Nanobody design against a bacterial DUF59 domain-containing protein

Target sequence: MDASREESPSPPPPDSALAAAPNPGAAPAPAGGPTAPTEQQVWEVLRTCYDPEIPVNIVDLGLVYDIDLRGSTVNLKMTLTAPGCHLGGQIAGDVQTKILSLDGIEEANVELVWDPPWHPSMISAAGKKILGLE

Starting nanobody: QVQLQESGGGLVQAGGSLRLSCAASGSTFPIDGTGWYRQAPGKQRELLASITSDGSANYADSVKDRFTISRDNAKNTVYLQINSLKPEDTAVYYCNSASLDSGGRLQSYWGQGTQVTVSS

Folding the sequences together gives this model.
Amino acid sequence: MDASREESPSPPPPDSALAAAPNPGAAPAPAGGPTAPTEQQVWEVLRTCYDPEIPVNIVDLGLVYDIDLRGSTVNLKMTLTAPGCHLGGQIAGDVQTKILSLDGIEEANVELVWDPPWHPSMISAAGKKILGLE
Amino acid sequence: QVQLQESGGGLVQAGGSLRLSCAASGSTFPIDGTGWYRQAPGKQRELLASITSDGSANYADSVKDRFTISRDNAKNTVYLQINSLKPEDTAVYYCNSASLDSGGRLQSYWGQGTQVTVSS
């Protein structure tokens, strides 16, 4: 797993090798960042995203189903507590904006999914404490 | 069923302060899971702060240095102290509580709101 390093850089650089007439004027920015974004940073930002009608962040409500971080791209699958809620675009937009604020992230794709349907058992222990359900 | 009533709003000059109150009545006391939201005309409602029954508070970044949420469980009341007010803070302020009903659905309960108007 993991560890596998799946990161072999066997990527084909055929397009870059030919088109690269690198401009020295752009040299400083990409060289300064050894800090690749981490999944933990993505989770931390998601904990600052809140439901517009329930005062609990979306992670503690159990709304985040999958995070797939590939380089500078985050692909997120999330749901809502009620299907058909017209606030879904607002929540997805806020989530996308906050993920894009992380250093090293260039693209964030937020997909609303409905399978499996959300259920209250998905609320975390912290979310249950906030809602008085423990 | 919980009933929430906000008070303490009004007209204030920029730089001023108000203390908003959310008094709870109904079948369950003290209330759990309480938050303050606001909604300016033409804008979406936004969460400003939330507080647990044991007093742990969370704040939106936009207000964390100026607003303080607190509670008095003996009075079943949650407060929002709003300091250093700016014209951009003009909005109706709502308190909210959320709970699971017997059918497993999350239900939100809202007060009627209290108007805060900040003049420049």

The starting binder covered two neighbouring parts of the target: a loop carrying Glu53, Ile54 and Pro55, and a C-terminal region that included Trp118, Pro120 and the helical residues Lys129 and Ile130. All three CDRs and several framework residues took part. Nanobody residues are numbered sequentially, not by an antibody scheme. The structures and binding changes described here are computed predictions, not observations.

1. Adding Leu100Tyr to the binder was predicted to make binding much weaker. In CDR3, leucine had rested against target Pro120 and Leu133, whereas the mutant had no reliable pose. A long, rigid ring with a polar tip may not have fitted this nonpolar spot.

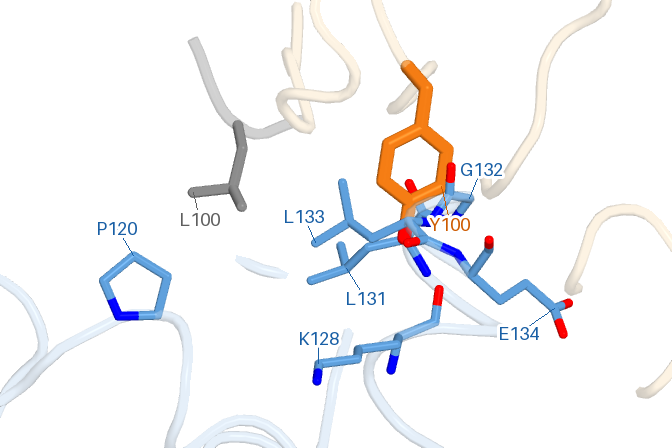
Binder Leu100Tyr overlaid on the earlier pose near target Pro120 and Leu133, with the old side chain gray, the new one orange and target residues blue. Dashes in these pictures mark polar contacts in a single prediction; a bond that most other predictions lack is treated as absent in the text.

2. Mutant Gly104Asn; predicted target binding was enhanced. The CDR3 glycine had only grazed target Pro120, while asparagine lay against it, probably adding useful contact surface. This candidate became the best design so far.

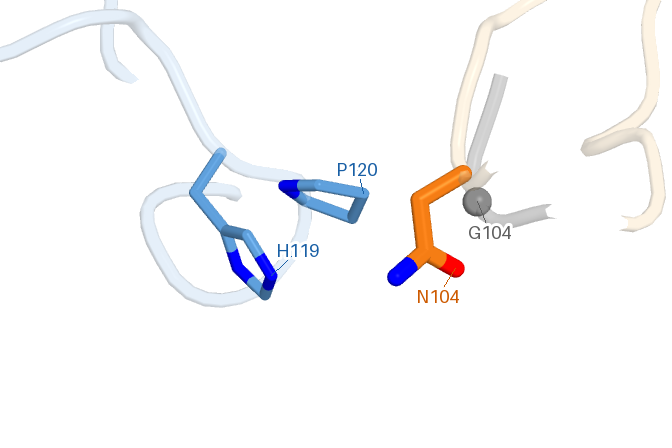
Binder Gly104Asn beside target His119 and Pro120.

3. The CDR2 mutation Asp54Pro in the binder was predicted to weaken binding greatly. Aspartate had formed a salt bridge with target Lys129 at the start, though by now it scarcely reached it. No dependable pose emerged with proline, which removed the charge and may also have distorted the CDR2 turn.

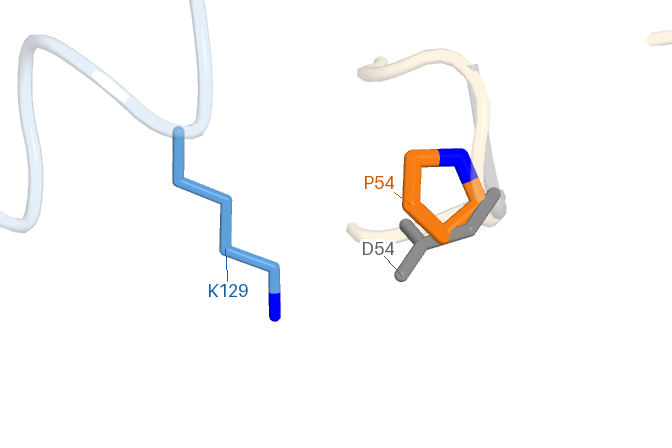
Binder Asp54Pro overlaid on the earlier pose, with target Lys129.

4. Introducing Gly33Lys was expected to make binding far weaker. This CDR1 glycine had made a backbone-to-backbone hydrogen bond with target Ile130, and the mutant could not be placed with confidence. So close an approach probably left little room for a long, charged side chain.

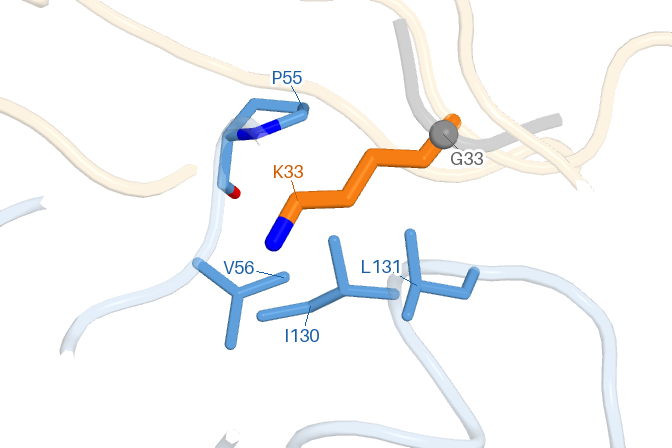
Binder Gly33Lys overlaid on the earlier pose near target Pro55, Ile130 and Leu131.

5. Double mutant Ile31Phe and Asn96Tyr; computed binding was enhanced. Position 31 in CDR1 made no steady target contact before or after. In CDR3, Asn96 had hydrogen-bonded to the backbone of target Glu53, whereas tyrosine lay against Pro55 and Leu131, nonpolar partners suited to a ring.

The pose shifted. Binder Tyr37 moved its hydrogen bond from the backbone of target Ile54 to that of Ile130, binder Leu47 met Ile130, and binder Ser50 bonded to the Lys129 backbone. Binder Asp32 and Gly33 lost their contacts with target Gly132 and Ile130. Both mutations were carried forward, although this candidate could not separate their contributions.

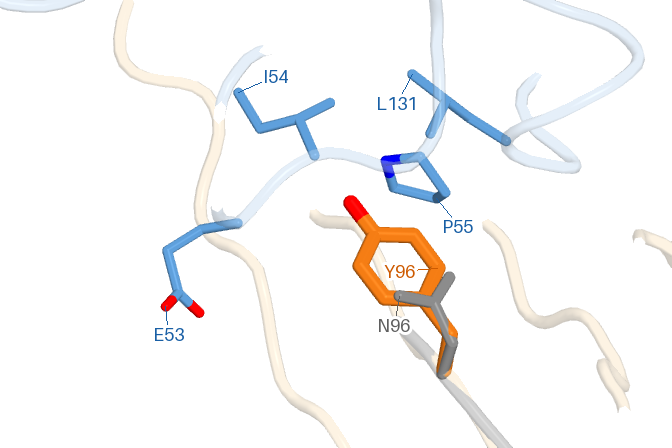
Binder Asn96Tyr with target Glu53, Pro55 and Leu131, the old binder overlaid on the new pose.

6. In the binder's CDR3, Tyr96Ala sharply weakened predicted binding. Alanine reached neither target Pro55 nor Leu131. The pose shifted, and the newly acquired contacts of binder Tyr37, Leu47 and Ser50 disappeared, suggesting that tyrosine had anchored that arrangement.

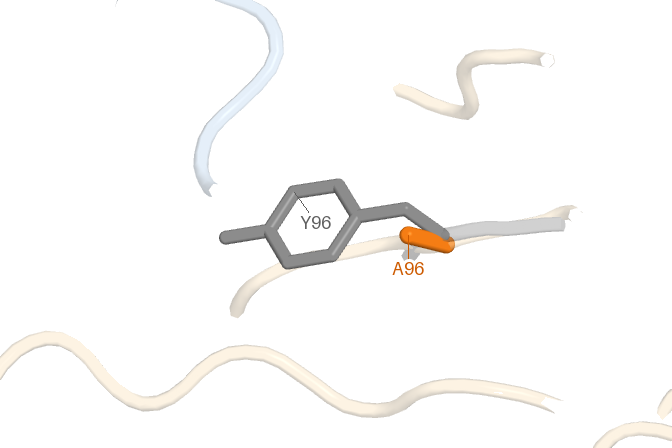
Binder Tyr96Ala, with the old binder overlaid on the new pose and no target residue close enough to draw.

7. Putting Tyr96Phe into the binder was predicted to make binding much weaker. Phenylalanine kept target Pro55 but exchanged Leu131 for Ile130. In the shifted pose, binder Tyr37 and Ser50 lost their hydrogen bonds, and binder Thr52 left target Glu134. A ring alone was apparently insufficient, though the contacts did not reveal what the tyrosine hydroxyl contributed.

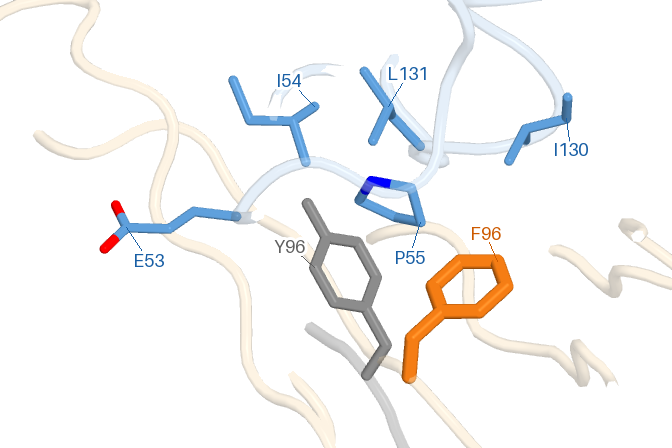
Binder Tyr96Phe with target Pro55, Ile130 and Leu131.

8. Mutant Leu106Tyr; modelled binding was greatly diminished. The CDR3 leucine had sat against target Ile54, and tyrosine gave no trustworthy pose. This hydrophobic patch may have been too confined for the larger, more polar side chain.

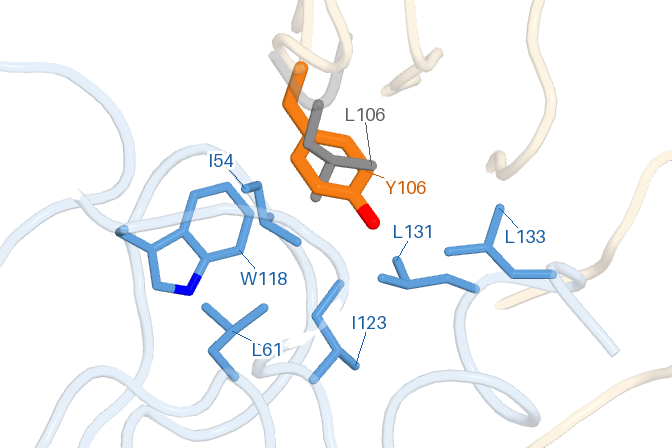
Binder Leu106Tyr among target Ile54, Leu61, Trp118 and Leu131.

9. The CDR3 pair Gly103Phe and Asn104Gly left predicted binding about as it was. Position 103 had no steady target contact with either residue. Asn104 had touched target His119 and Pro120 and hydrogen-bonded to His119, while glycine only brushed Trp118 and Pro120. The contacts did not explain why this loss cost so little. Neither mutation was kept.

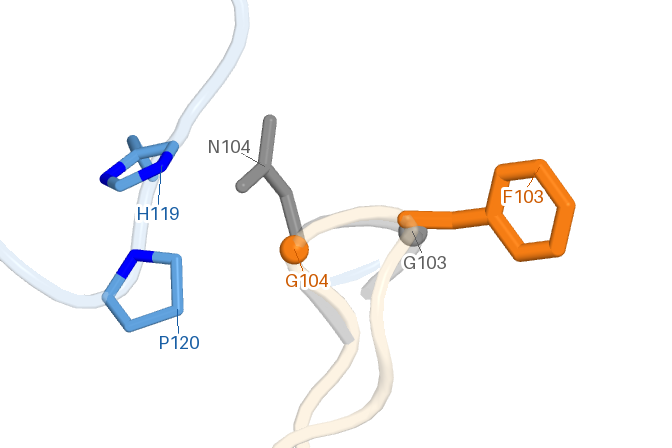
Binder Gly103Phe and Asn104Gly with target His119 and Pro120.

10. Adding Ser50Gly and Tyr96Leu together was expected to make binding far weaker. Position 50 in CDR2 lost its hydrogen bond to the target Lys129 backbone. Position 96 left Pro55 and Leu131 and, in a different pose, only skimmed the target's Gln96 and Leu100. Either mutation could have dislodged the binder.

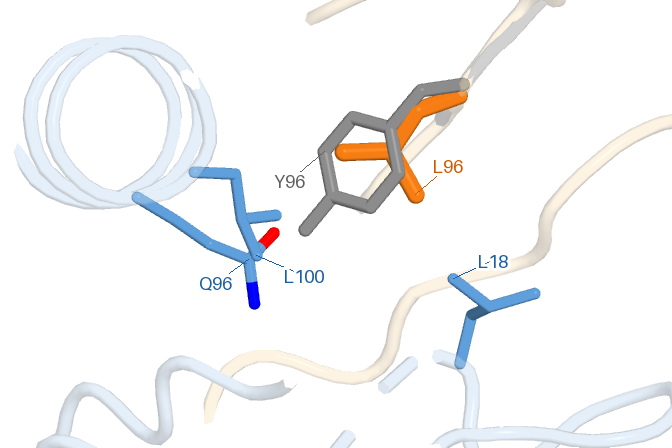
Binder Tyr96Leu near target Leu18, Gln96 and Leu100, the old binder overlaid on the new pose.

11. Double mutant Leu106Ala and Ser108Gly; predicted binding was strongly diminished. In CDR3, Leu106 had contacted target Ile54, and Ser108 had lightly touched Glu53 and Ile54. The mutant had no reliable pose. Lost hydrophobic contact and a looser loop were both plausible causes.

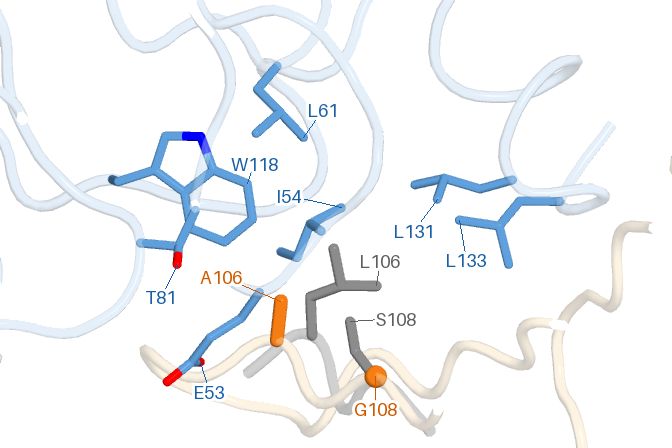
Binder Leu106Ala and Ser108Gly near target Glu53, Ile54 and Trp118.

12. The CDR3 mutations Tyr96Pro and Ala98Ser greatly weakened computed binding. Proline made no steady target contact. Ala98 had grazed target Leu131 and Leu133, and serine was similarly marginal against Glu53, Ile54, Pro55 and Leu131. Binder Gly33 and Tyr37 recovered their original hydrogen bonds, while Ser50 lost its own. This drift toward the starting pose was consistent with losing the tyrosine anchor, though serine may have contributed.

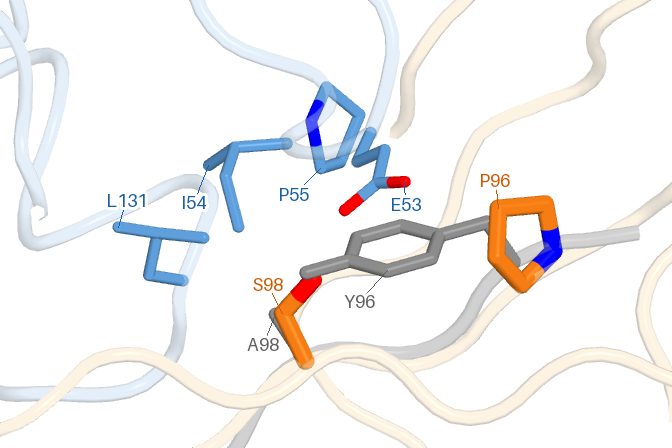
Binder Tyr96Pro and Ala98Ser with target Glu53, Ile54, Pro55 and Leu131, the old binder overlaid on the new pose.

13. Adding Asn58Val to the binder was predicted to make binding much weaker. The CDR2 asparagine had lain against target Lys129 and hydrogen-bonded to the Glu134 backbone. Valine kept the Lys129 contact, but its side chain could not form the bond. The pose shifted, and new backbone bonds to target Ile130 and Leu131 apparently failed to offset lost contacts at binder Tyr37, Ser50 and Thr52.

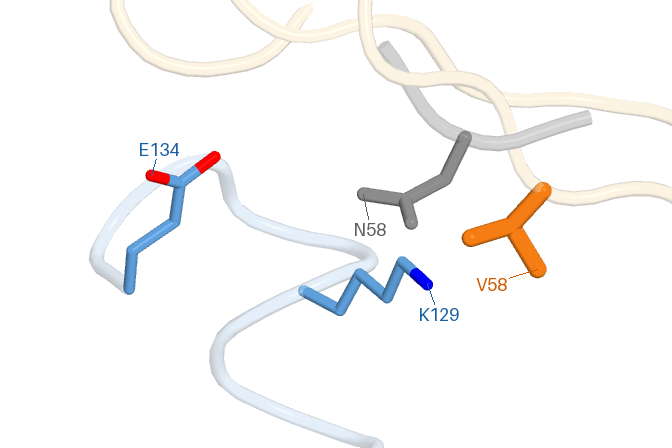
Binder Asn58Val with target Lys129 and Glu134.

14. Mutant Thr34Ser; predicted binding was enhanced. Both side chains at this CDR1 position only brushed target Leu131 and Gly132, and binder Asn104 lost its hydrogen bond to His119, so the contacts did not account for the gain. This became the best design so far.

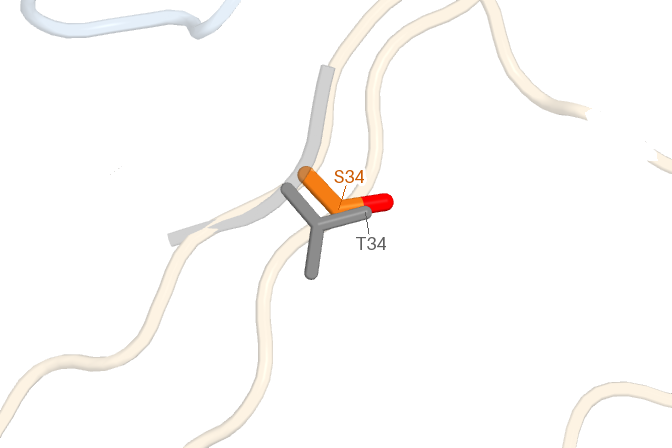
Binder Thr34Ser, with no target residue close enough to draw.

15. Pro30Ile in CDR1 with Leu100Ile in CDR3 strengthened modelled binding. Position 30 had no steady target contact either way, Ile100 rested on target Pro120 as leucine had, and binder Tyr37 lost its bond to the Ile130 backbone. A subtly better fit or a change in loop shape was possible, but neither mutation could be credited alone. Both were carried forward.

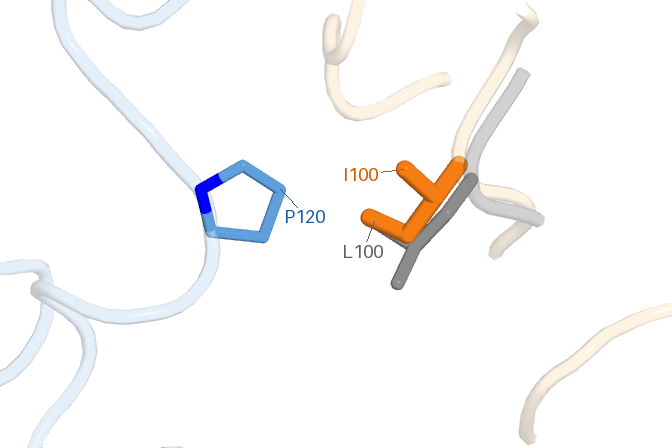
Binder Leu100Ile with target Pro120.

16. Adding Ser50Gly by itself was expected to make binding weaker. Glycine lost serine's hydrogen bond to the target Lys129 backbone, and the pose shifted. Binder Tyr37 regained its bond to Ile130, which apparently did not compensate.

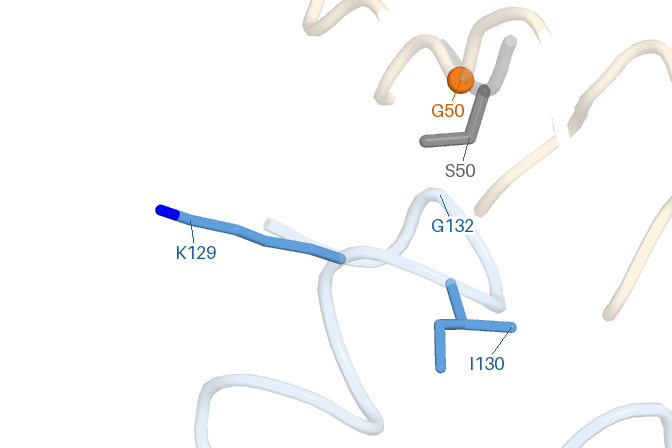
Binder Ser50Gly near target Lys129, Ile130 and Gly132.

The best design overall was candidate 15, carrying Pro30Ile, Ile31Phe, Thr34Ser, Asn96Tyr, Leu100Ile and Gly104Asn. It was predicted to bind far better than the start, with a confidently modelled interface.

Final nanobody: QVQLQESGGGLVQAGGSLRLSCAASGSTFIFDGSGWYRQAPGKQRELLASITSDGSANYADSVKDRFTISRDNAKNTVYLQINSLKPEDTAVYYCYSASIDSGNRLQSYWGQGTQVTVSS

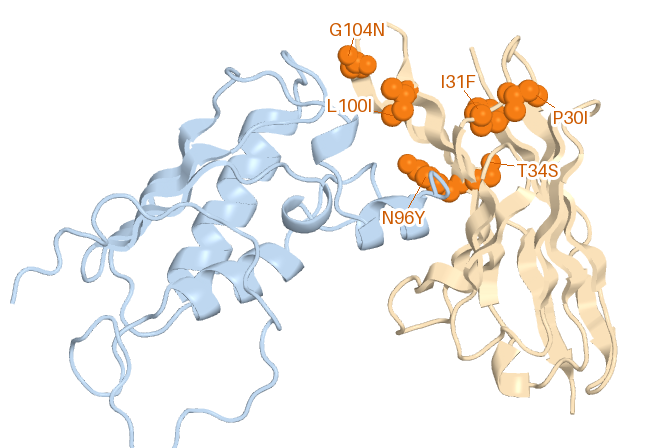
The final complex, with the target pale blue, the binder pale orange and side chains that differ from the start as orange spheres.

The predictions favored a binder that bridged the target's Glu53–Pro55 loop and its C-terminal region. Tyrosine at binder position 96 spanned target Pro55 and Leu131, and even phenylalanine did not replace it. Aliphatic side chains suited the flanking patches: leucine at 106 against target Ile54 and Trp118, and isoleucine or leucine at 100 against Pro120. Small polar side chains, binder Ser50 and Asn58, were favored for bonding to the backbone of target Lys129 and Glu134. Asparagine at 104 helped beside target His119 and Pro120 but did not appear essential. The framework completed the final interface, with binder Tyr37 and Trp110 against target Pro55, Trp110 bonded to the Glu53 backbone, and Leu47 against Ile130.

The predictions disfavored tyrosine at binder positions 100 and 106, lysine at 33, proline at 54, trimming 106 and 108 together, and removing the hydrogen-bonding side chain at 50 or 58.